# Designing a helical binder for a death on curing protein

A protein surface that mixes hydrocarbon with charge poses an awkward chemical problem. A binder has to cover the nonpolar side chains while leaving the charged ones either water or a suitable partner. The target here, the death on curing protein from Polynucleobacter, presented such a surface, built from helices and adjoining loops.

Target sequence: MHFHLLDESDLVEIHDSVIGSHELQGLAVDKSLSGVLARLQNRINYGLMNDVFQYAACAGIFIAKAHCFNDANKRTAAAVVHLILLTHNYSPNFDNNDLGKWIVLVVNDALDEGQFAEFLRQTC

Starting binder: MENIKKYFDKLIREVDDEKDPLGYPGGDDDSDDLDLFIEKLEELKRLMERFEELAKKSKGIDRRFVRKAAIALVAAYFLFEELKSKRNQ

Structure prediction before any mutation:
Amino acid sequence: MHFHLLDESDLVEIHDSVIGSHELQGLAVDKSLSGVLARLQNRINYGLMNDVFQYAACAGIFIAKAHCFNDANKRTAAAVVHLILLTHNYSPNFDNNDLGKWIVLVVNDALDEGQFAEFLRQTC
Amino acid sequence: MENIKKYFDKLIREVDDEKDPLGYPGGDDDSDDLDLFIEKLEELKRLMERFEELAKKSKGIDRRFVRKAAIALVAAYFLFEELKSKRNQ
Repeated sequence: MHFHLLDESDLVEIHDSVIGSHELQGLAVDKSLSGVLARLQNRINYGLMNDVFQYAACAGIFIAKAHCFNDANKRTAAAVVHLILLTHNYSPNFDNNDLGKWIVLVVNDALDEGQFAEFLRQTC
Repeated sequence: MENIKKYFDKLIREVDDEKDPLGYPGGDDDSDDLDLFIEKLEELKRLMERFEELAKKSKGIDRRFVRKAAIALVAAYFLFEELKSKRNQ
């Protein structure tokens, strides 16, 4: 399976598009996006992703947990999940509130990556 | 690209459904978000027009154009859902 890979400009553009004007913009002090992307690429390189839903789930979790941005990290994670699905020929049919709730649960380790991927699979 | 057009059409239908007199977005605090949503919708309309023109003239659509359209669409969807959520509390 070939995945359309994310780059730093994708993450910044998505983040800037979903953050509100009243929120703290930009990357957090001493944070960078390169570590998150490197971890995601390593998961892909080791063949541990069997479909796009595992890819989207992994990307969403990594972005939400890394906290690279001052604000809107979970929102950015949810938007990236949407982007990955749309660029891989899916048309997501989940409520954005549902996706946000799943991301909160995964960030708090109440659900795992596999459960998140299955939710995405069932709603596409 | 067809899935992006389908998703765009879905978003437009949902936006039209929310514009009835009983479905207005609420609160003055929403004005900057509404303005941003309108900007993203206008950008997306321009991208969809360019997509149709390119499809008439030529072969395939550049992957960078697909990415740009997808990002604009996701941004518009998020802003619409945020505005809808504030109205419904």

All structures and binding effects described here came from computation, and none from measurement.

The 89-residue minibinder met the target with helices 1 and 3. Helix 3 lay across a patch formed by target I14, V18, A78, A79, H82 and L83, bordered by the acidic D10 and E13. Helix 1 reached target L86 and the loop from N89 to P92. Each mutant was made from, and compared with, the best design so far, called the parent sequence.

## The central patch and its borders

Our model estimated that F78W did not appreciably change binding. Binder F78, on helix 3, rested against target V18, R75, A78, A79 and N96, and tryptophan touched the same residues, although binder Y77 lost its hydrogen bond to the backbone of target F94. The site apparently had room for a larger ring but offered it nothing new. Phenylalanine was kept.

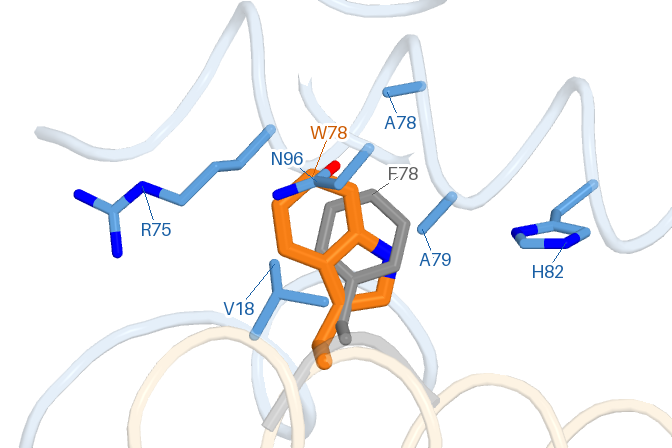
F78W beside target V18, R75, A78, A79, H82 and N96, with the old side chain gray, the new one orange and target residues blue. In every panel, a dashed line is a polar contact in that particular model; only those that persist from model to model count as bonds in the text.

The mutant combining R63N, A70E and I71K on helix 3 was predicted to be far less able to bind. In the parent, R63 lay against target H4, A70 grazed target L83, L86 and T87, and I71 packed against target E13, I14 and L83. No reliable complex emerged for the mutant. Placing two charges beside leucine and isoleucine was plausibly costly, since charged groups give up water on burial, but no single replacement could be blamed. All three were dropped.

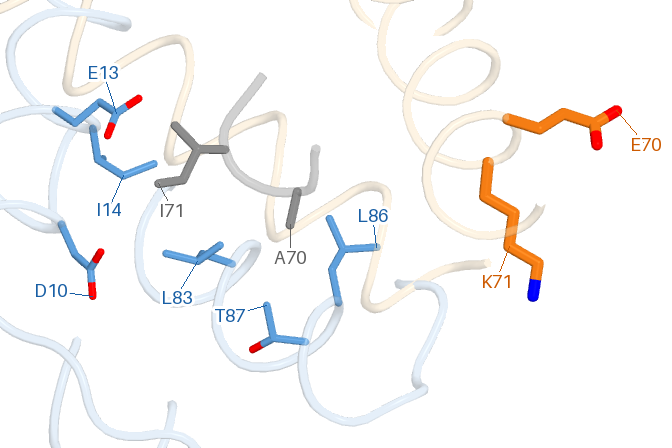
I71K and A70E laid onto the earlier pose, near target D10, E13, I14, L83, L86 and T87.

With L73Q, the modelled grip on the target was much looser. Binder L73, on helix 3, had only brushed target L86, so the loss of a well-defined binding arrangement was hard to explain from that contact. Leucine may have supported the binder's own helix packing in a way that a polar amide could not. L73 stayed.

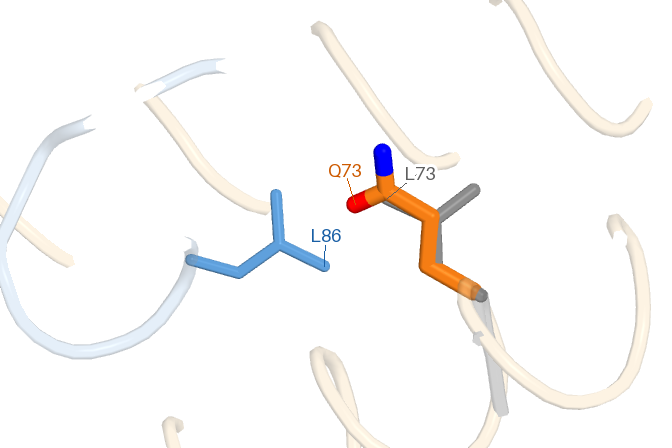
L73Q shown with target L86.

Predicted affinity went down for the mutant carrying N3R, I71F and E81S. On helix 1, N3 had hydrogen-bonded to the backbone of target L86 and Y90. On helix 3, I71 had covered target I14 and L83, while E81 touched target N96 and sat near the like-charged target D95. The mutant could not be placed with confidence. Any relief of repulsion from serine may have been outweighed by an overlong arginine or a rigid phenyl ring, and the set was discarded.

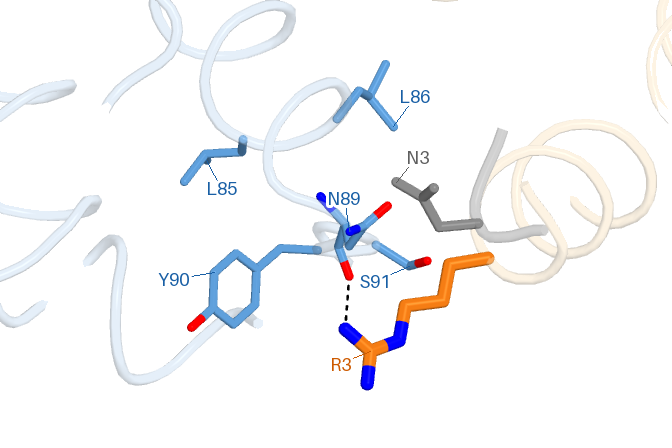
N3R near target L85, L86, N89, Y90 and S91.

Upon V74Y, the complex was predicted to form far less readily. Binder V74 sat in the middle of the helix 3 face, against target A79, H82 and L83. Tyrosine is much larger and ends in a hydroxyl group, and it gave no dependable docked structure. The likely reading was a snug space suited to a compact nonpolar side chain, so valine remained.

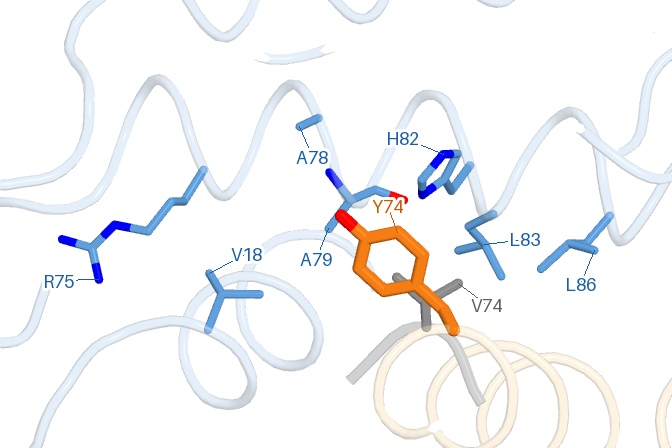
V74Y among target V18, R75, A78, A79, H82, L83 and L86.

For I71M, computed binding was higher. Methionine kept the isoleucine's contacts with target E13, I14 and L83 and also reached target D10. Elsewhere, binder N3 gained a backbone hydrogen bond to target S91, while binder Y7, Y77 and F78 gave up interactions with target S91, F94 and R75, respectively. A long, unbranched, uncharged side chain probably suited this boundary, where it could cover nonpolar residues and bend along acidic ones. This mutant became the parent sequence.

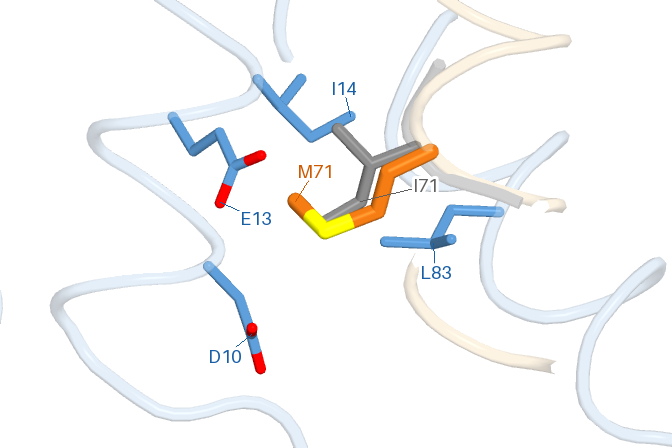
I71M against target D10, E13, I14 and L83.

Our model estimated that V74D greatly diminished binding. Valine had packed against target A79 and H82 in the new parent, whereas aspartate yielded no trustworthy complex. Because aspartate is small, bulk could not account for both this result and that of tyrosine. Burying a carboxylate was the more likely penalty, and the replacement was rejected.

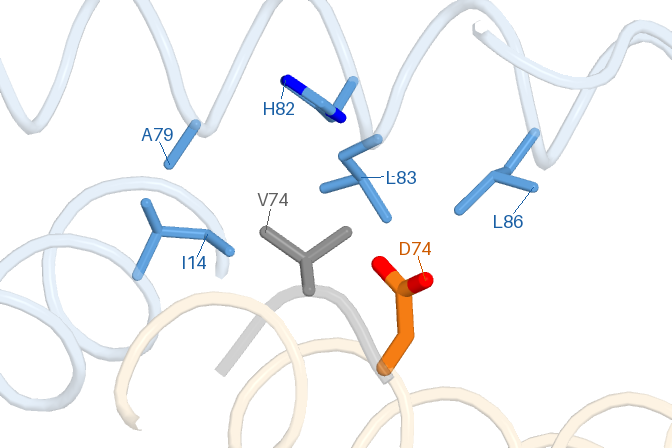
V74D superimposed on the earlier pose, with target I14, A79, H82, L83 and L86.

## The polar rim and helix 1

The K68A mutant was expected to be about as able to bind as its parent. Binder K68, on helix 3, had formed a salt bridge with target E13, and alanine made no lasting contact. Binder I4 picked up target L86, while R63 lost a hydrogen bond to target H4 and M71 lost touch with target D10. Exposed salt bridges often contribute little because water competes for both charges, which may have applied here. The parent was unchanged.

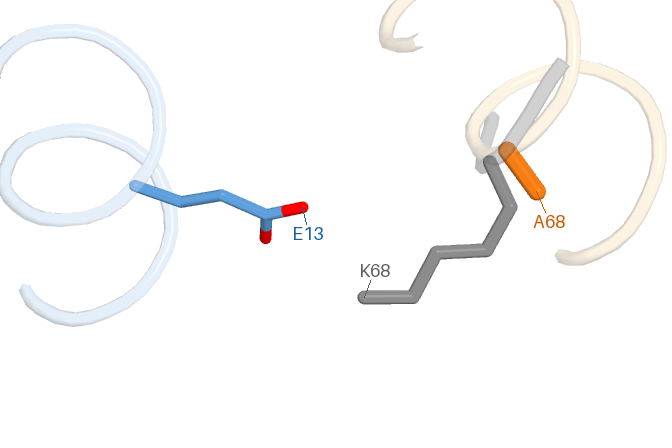
K68A shown with target E13.

With Y7T, the predicted grip was no tighter or looser to any clear degree. Binder Y7, on helix 1, had hydrogen-bonded to target H82 and packed against target H82, L86 and P92. Threonine retained only L86, but binder I4 and L73 now also met that leucine, amid other small rearrangements. These neighbours may have compensated for the missing ring. Tyrosine was retained, though it appeared dispensable.

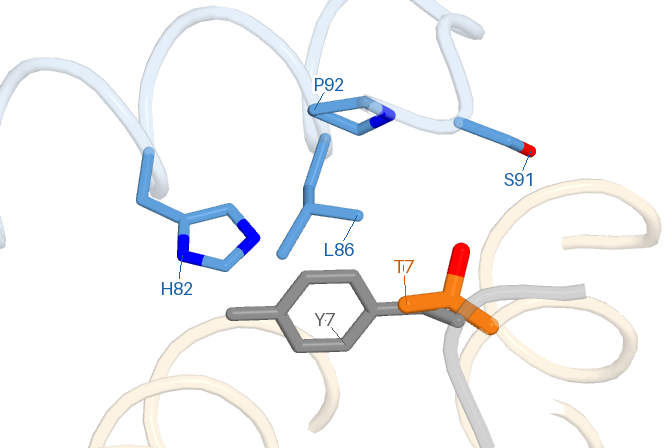
Y7T near target H82, L86, S91 and P92.

Predicted affinity fell steeply when N3Q, Y7K and D9K were combined on helix 1. N3 had hydrogen-bonded to target L86, Y90 and S91, Y7 had covered target H82, L86 and P92, and D9 had no persistent partner on the target. The mutant's position was left uncertain. Since threonine had been tolerated at position 7, losing the ring seemed an insufficient explanation. A charge beside target L86, or an amide too long for the backbone hydrogen bonds, could have contributed. None was carried forward.

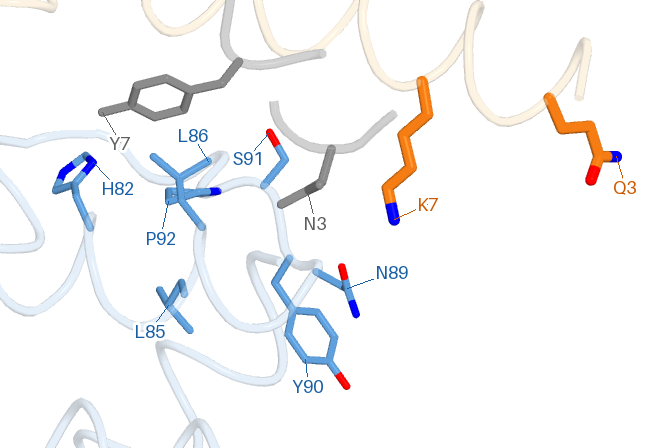
Y7K and N3Q overlaid on the earlier pose, beside target H82, L85, L86, N89, Y90, S91 and P92.

Upon R63E, the complex was computed to form more readily. At this position on helix 3, both arginine and glutamate packed against target H4 and hydrogen-bonded to it. Binder I4 gained contact with target L86, and the bridge from binder K68 to target E13 disappeared. These contacts did not clearly explain the gain. A carboxylate may have been the better partner for histidine, which can donate a hydrogen bond and carry positive charge. R63E joined I71M in the parent sequence.

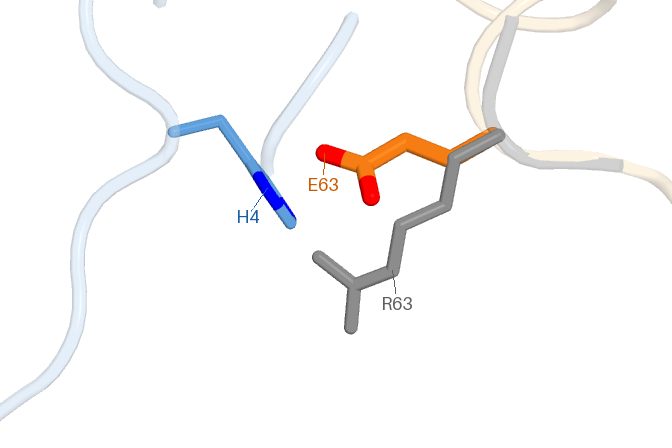
R63E beside target H4.

## Helix 3 and the scaffold around it

For E14D, M71Y and E82N together, modelled binding was much lower. Binder E14, on helix 1, and E82, on helix 3, had no stable contact with the target, whereas M71 spanned target D10, E13, I14 and L83. No convincing complex was obtained. As with the earlier phenylalanine, a ring at position 71 came under suspicion, but neither ring was tested alone, and aspartate and asparagine can also destabilize helices. The parent stood.

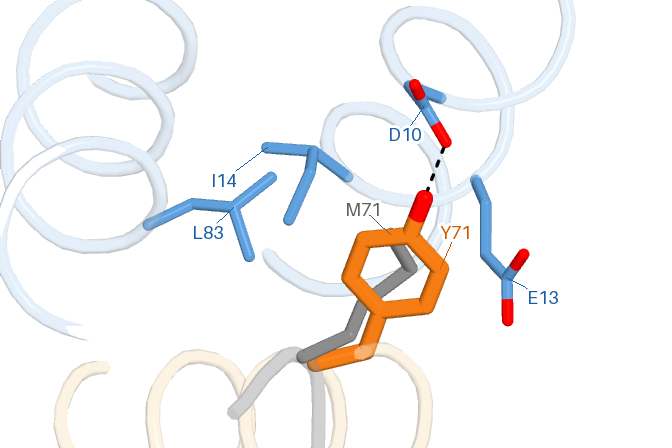
M71Y with target D10, E13, I14 and L83.

Our model estimated that Y77S sharply diminished binding. Binder Y77, on helix 3, had packed against target H82, and serine instead hydrogen-bonded to target N96. Binder F78 also lost H82 and M71 lost target I14, although binder K68 and E81 gained contacts with target E13 and N96. The new polar interactions apparently could not make up for uncovering the histidine. Tyrosine was kept.

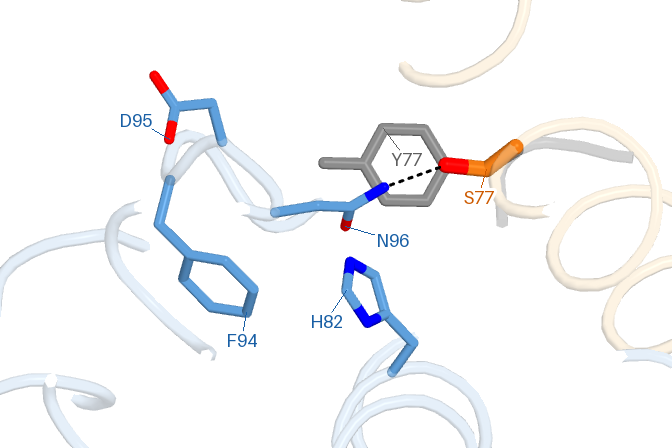
Y77S near target H82, F94, D95 and N96.

The E49F mutant was predicted to be less able to bind. Position 49 lay on binder helix 2, where neither side chain maintained contact with the target. The only interface change was the return of the bridge between binder K68 and target E13, which did not explain the decline. An effect on the binder's own fold was possible, and E49 stayed.

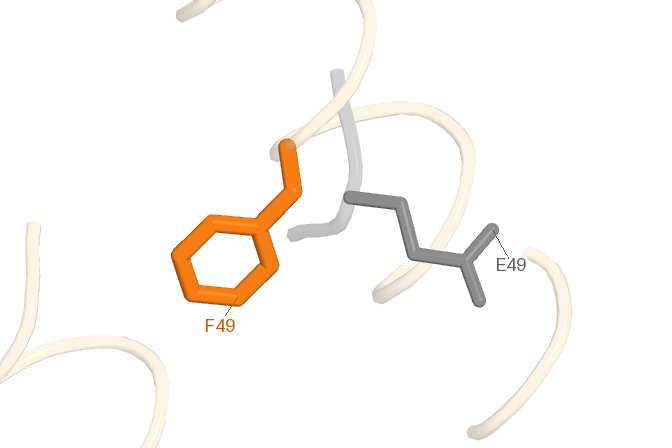
E49F, with the old binder laid onto the new pose and no target residue close enough to be drawn.

With V74Q, the computed grip was far looser. Valine's packing against target A79, H82 and L83 gave way to a complex that could not be reliably modelled. Glutamine is neutral, so charge was not needed to spoil this position. Tyrosine, aspartate and glutamine all brought polar groups to a site that apparently preferred a small hydrocarbon, and valine again remained.

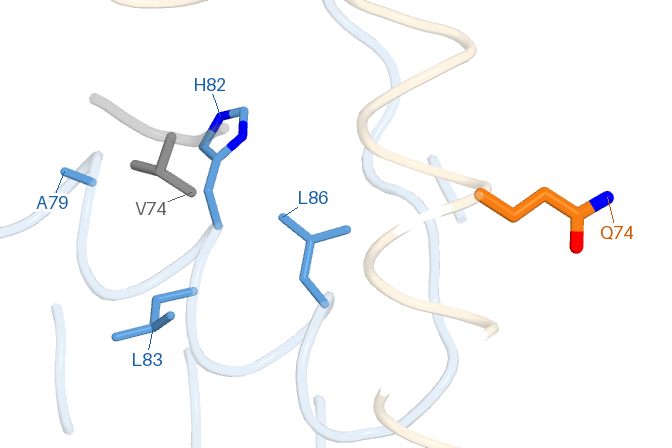
V74Q placed on the earlier pose, among target A79, H82, L83 and L86.

Predicted affinity went down for R67S. Binder R67, on helix 3, had formed a salt bridge with target D10 and a hydrogen bond to the backbone of target L5. Serine made neither and only skimmed target L83 and T87. Binder I4 also lost target L86, while K68 and E81 gained target E13 and N96. This position seemed to need reach and positive charge, and serine was not adopted.

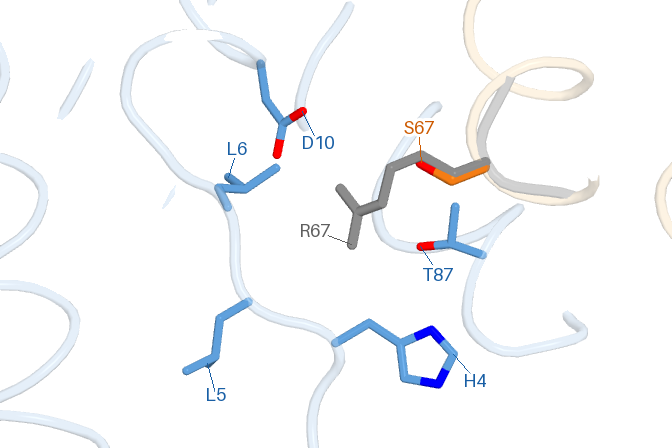
R67S near target H4, L5, L6, D10 and T87.

Upon I12R, I38A and R67K together, the complex was predicted to form more readily. Binder positions 12, on helix 1, and 38, on helix 2, had no consistent target contact before or after. K67 gave up the hydrogen bond to target L5 but preserved the salt bridge with target D10 and packed against target D10 and T87. Binder K68 regained target E13, and M71 lost target I14. Lysine supplied the charge that serine had lacked, but the gain could also have come from the two scaffold replacements. All three were carried forward.

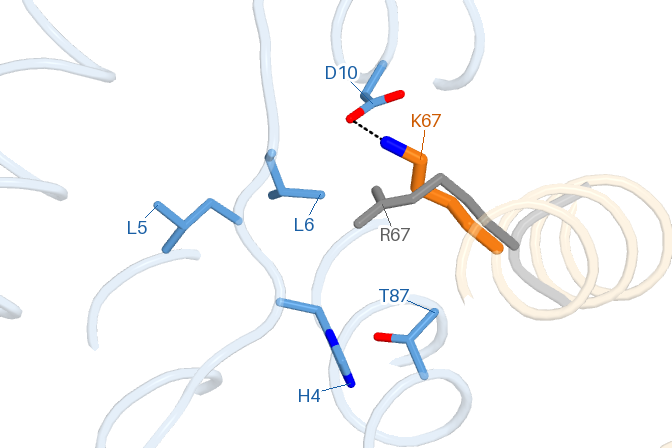
R67K shown with target H4, L5, L6, D10 and T87.

## The interface as a whole

That mutant was the best design overall. It differed from the start by I12R, I38A, R63E, R67K and I71M, had a confidently modelled interface, and was predicted to bind far better than the starting binder.

Final binder: MENIKKYFDKLRREVDDEKDPLGYPGGDDDSDDLDLFAEKLEELKRLMERFEELAKKSKGIDERFVKKAAMALVAAYFLFEELKSKRNQ

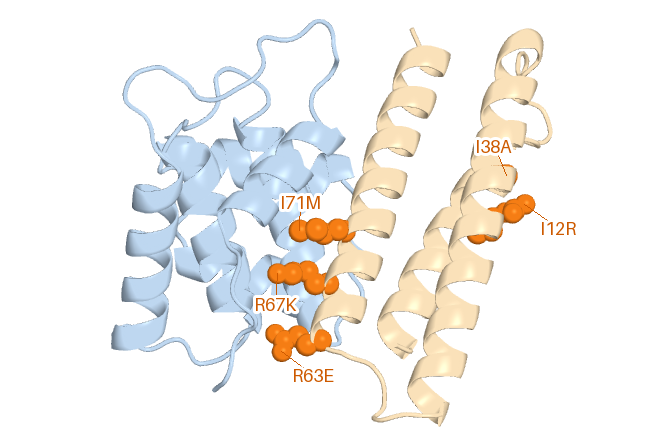
The final complex, with the target pale blue, the binder pale orange and side chains that differ from the start as orange spheres.

The predictions favored a nonpolar centre on binder helix 3: a compact valine at 74 against target A79 and H82, an aromatic ring at 77 over target H82, and phenylalanine or tryptophan at 78 over target V18, A78 and A79. Flexible methionine suited position 71, between target L83 and the acidic border. At the rim, they favored a long positive side chain at 67 for target D10 and glutamate at 63 for target H4, while the salt bridge from binder K68 was optional. On helix 1, binder N3 held the target backbone, though it was never varied alone, and position 7 accepted tyrosine or threonine.

The predictions argued against polar or bulky replacements at binder position 74, glutamine at 73, serine at 67 or 77, and phenylalanine at the remote position 49. Lysine or an aromatic ring at 71, glutamate at 70, lysine at 7 and longer side chains at 3 also called for caution, although these were tested only in combination with other replacements.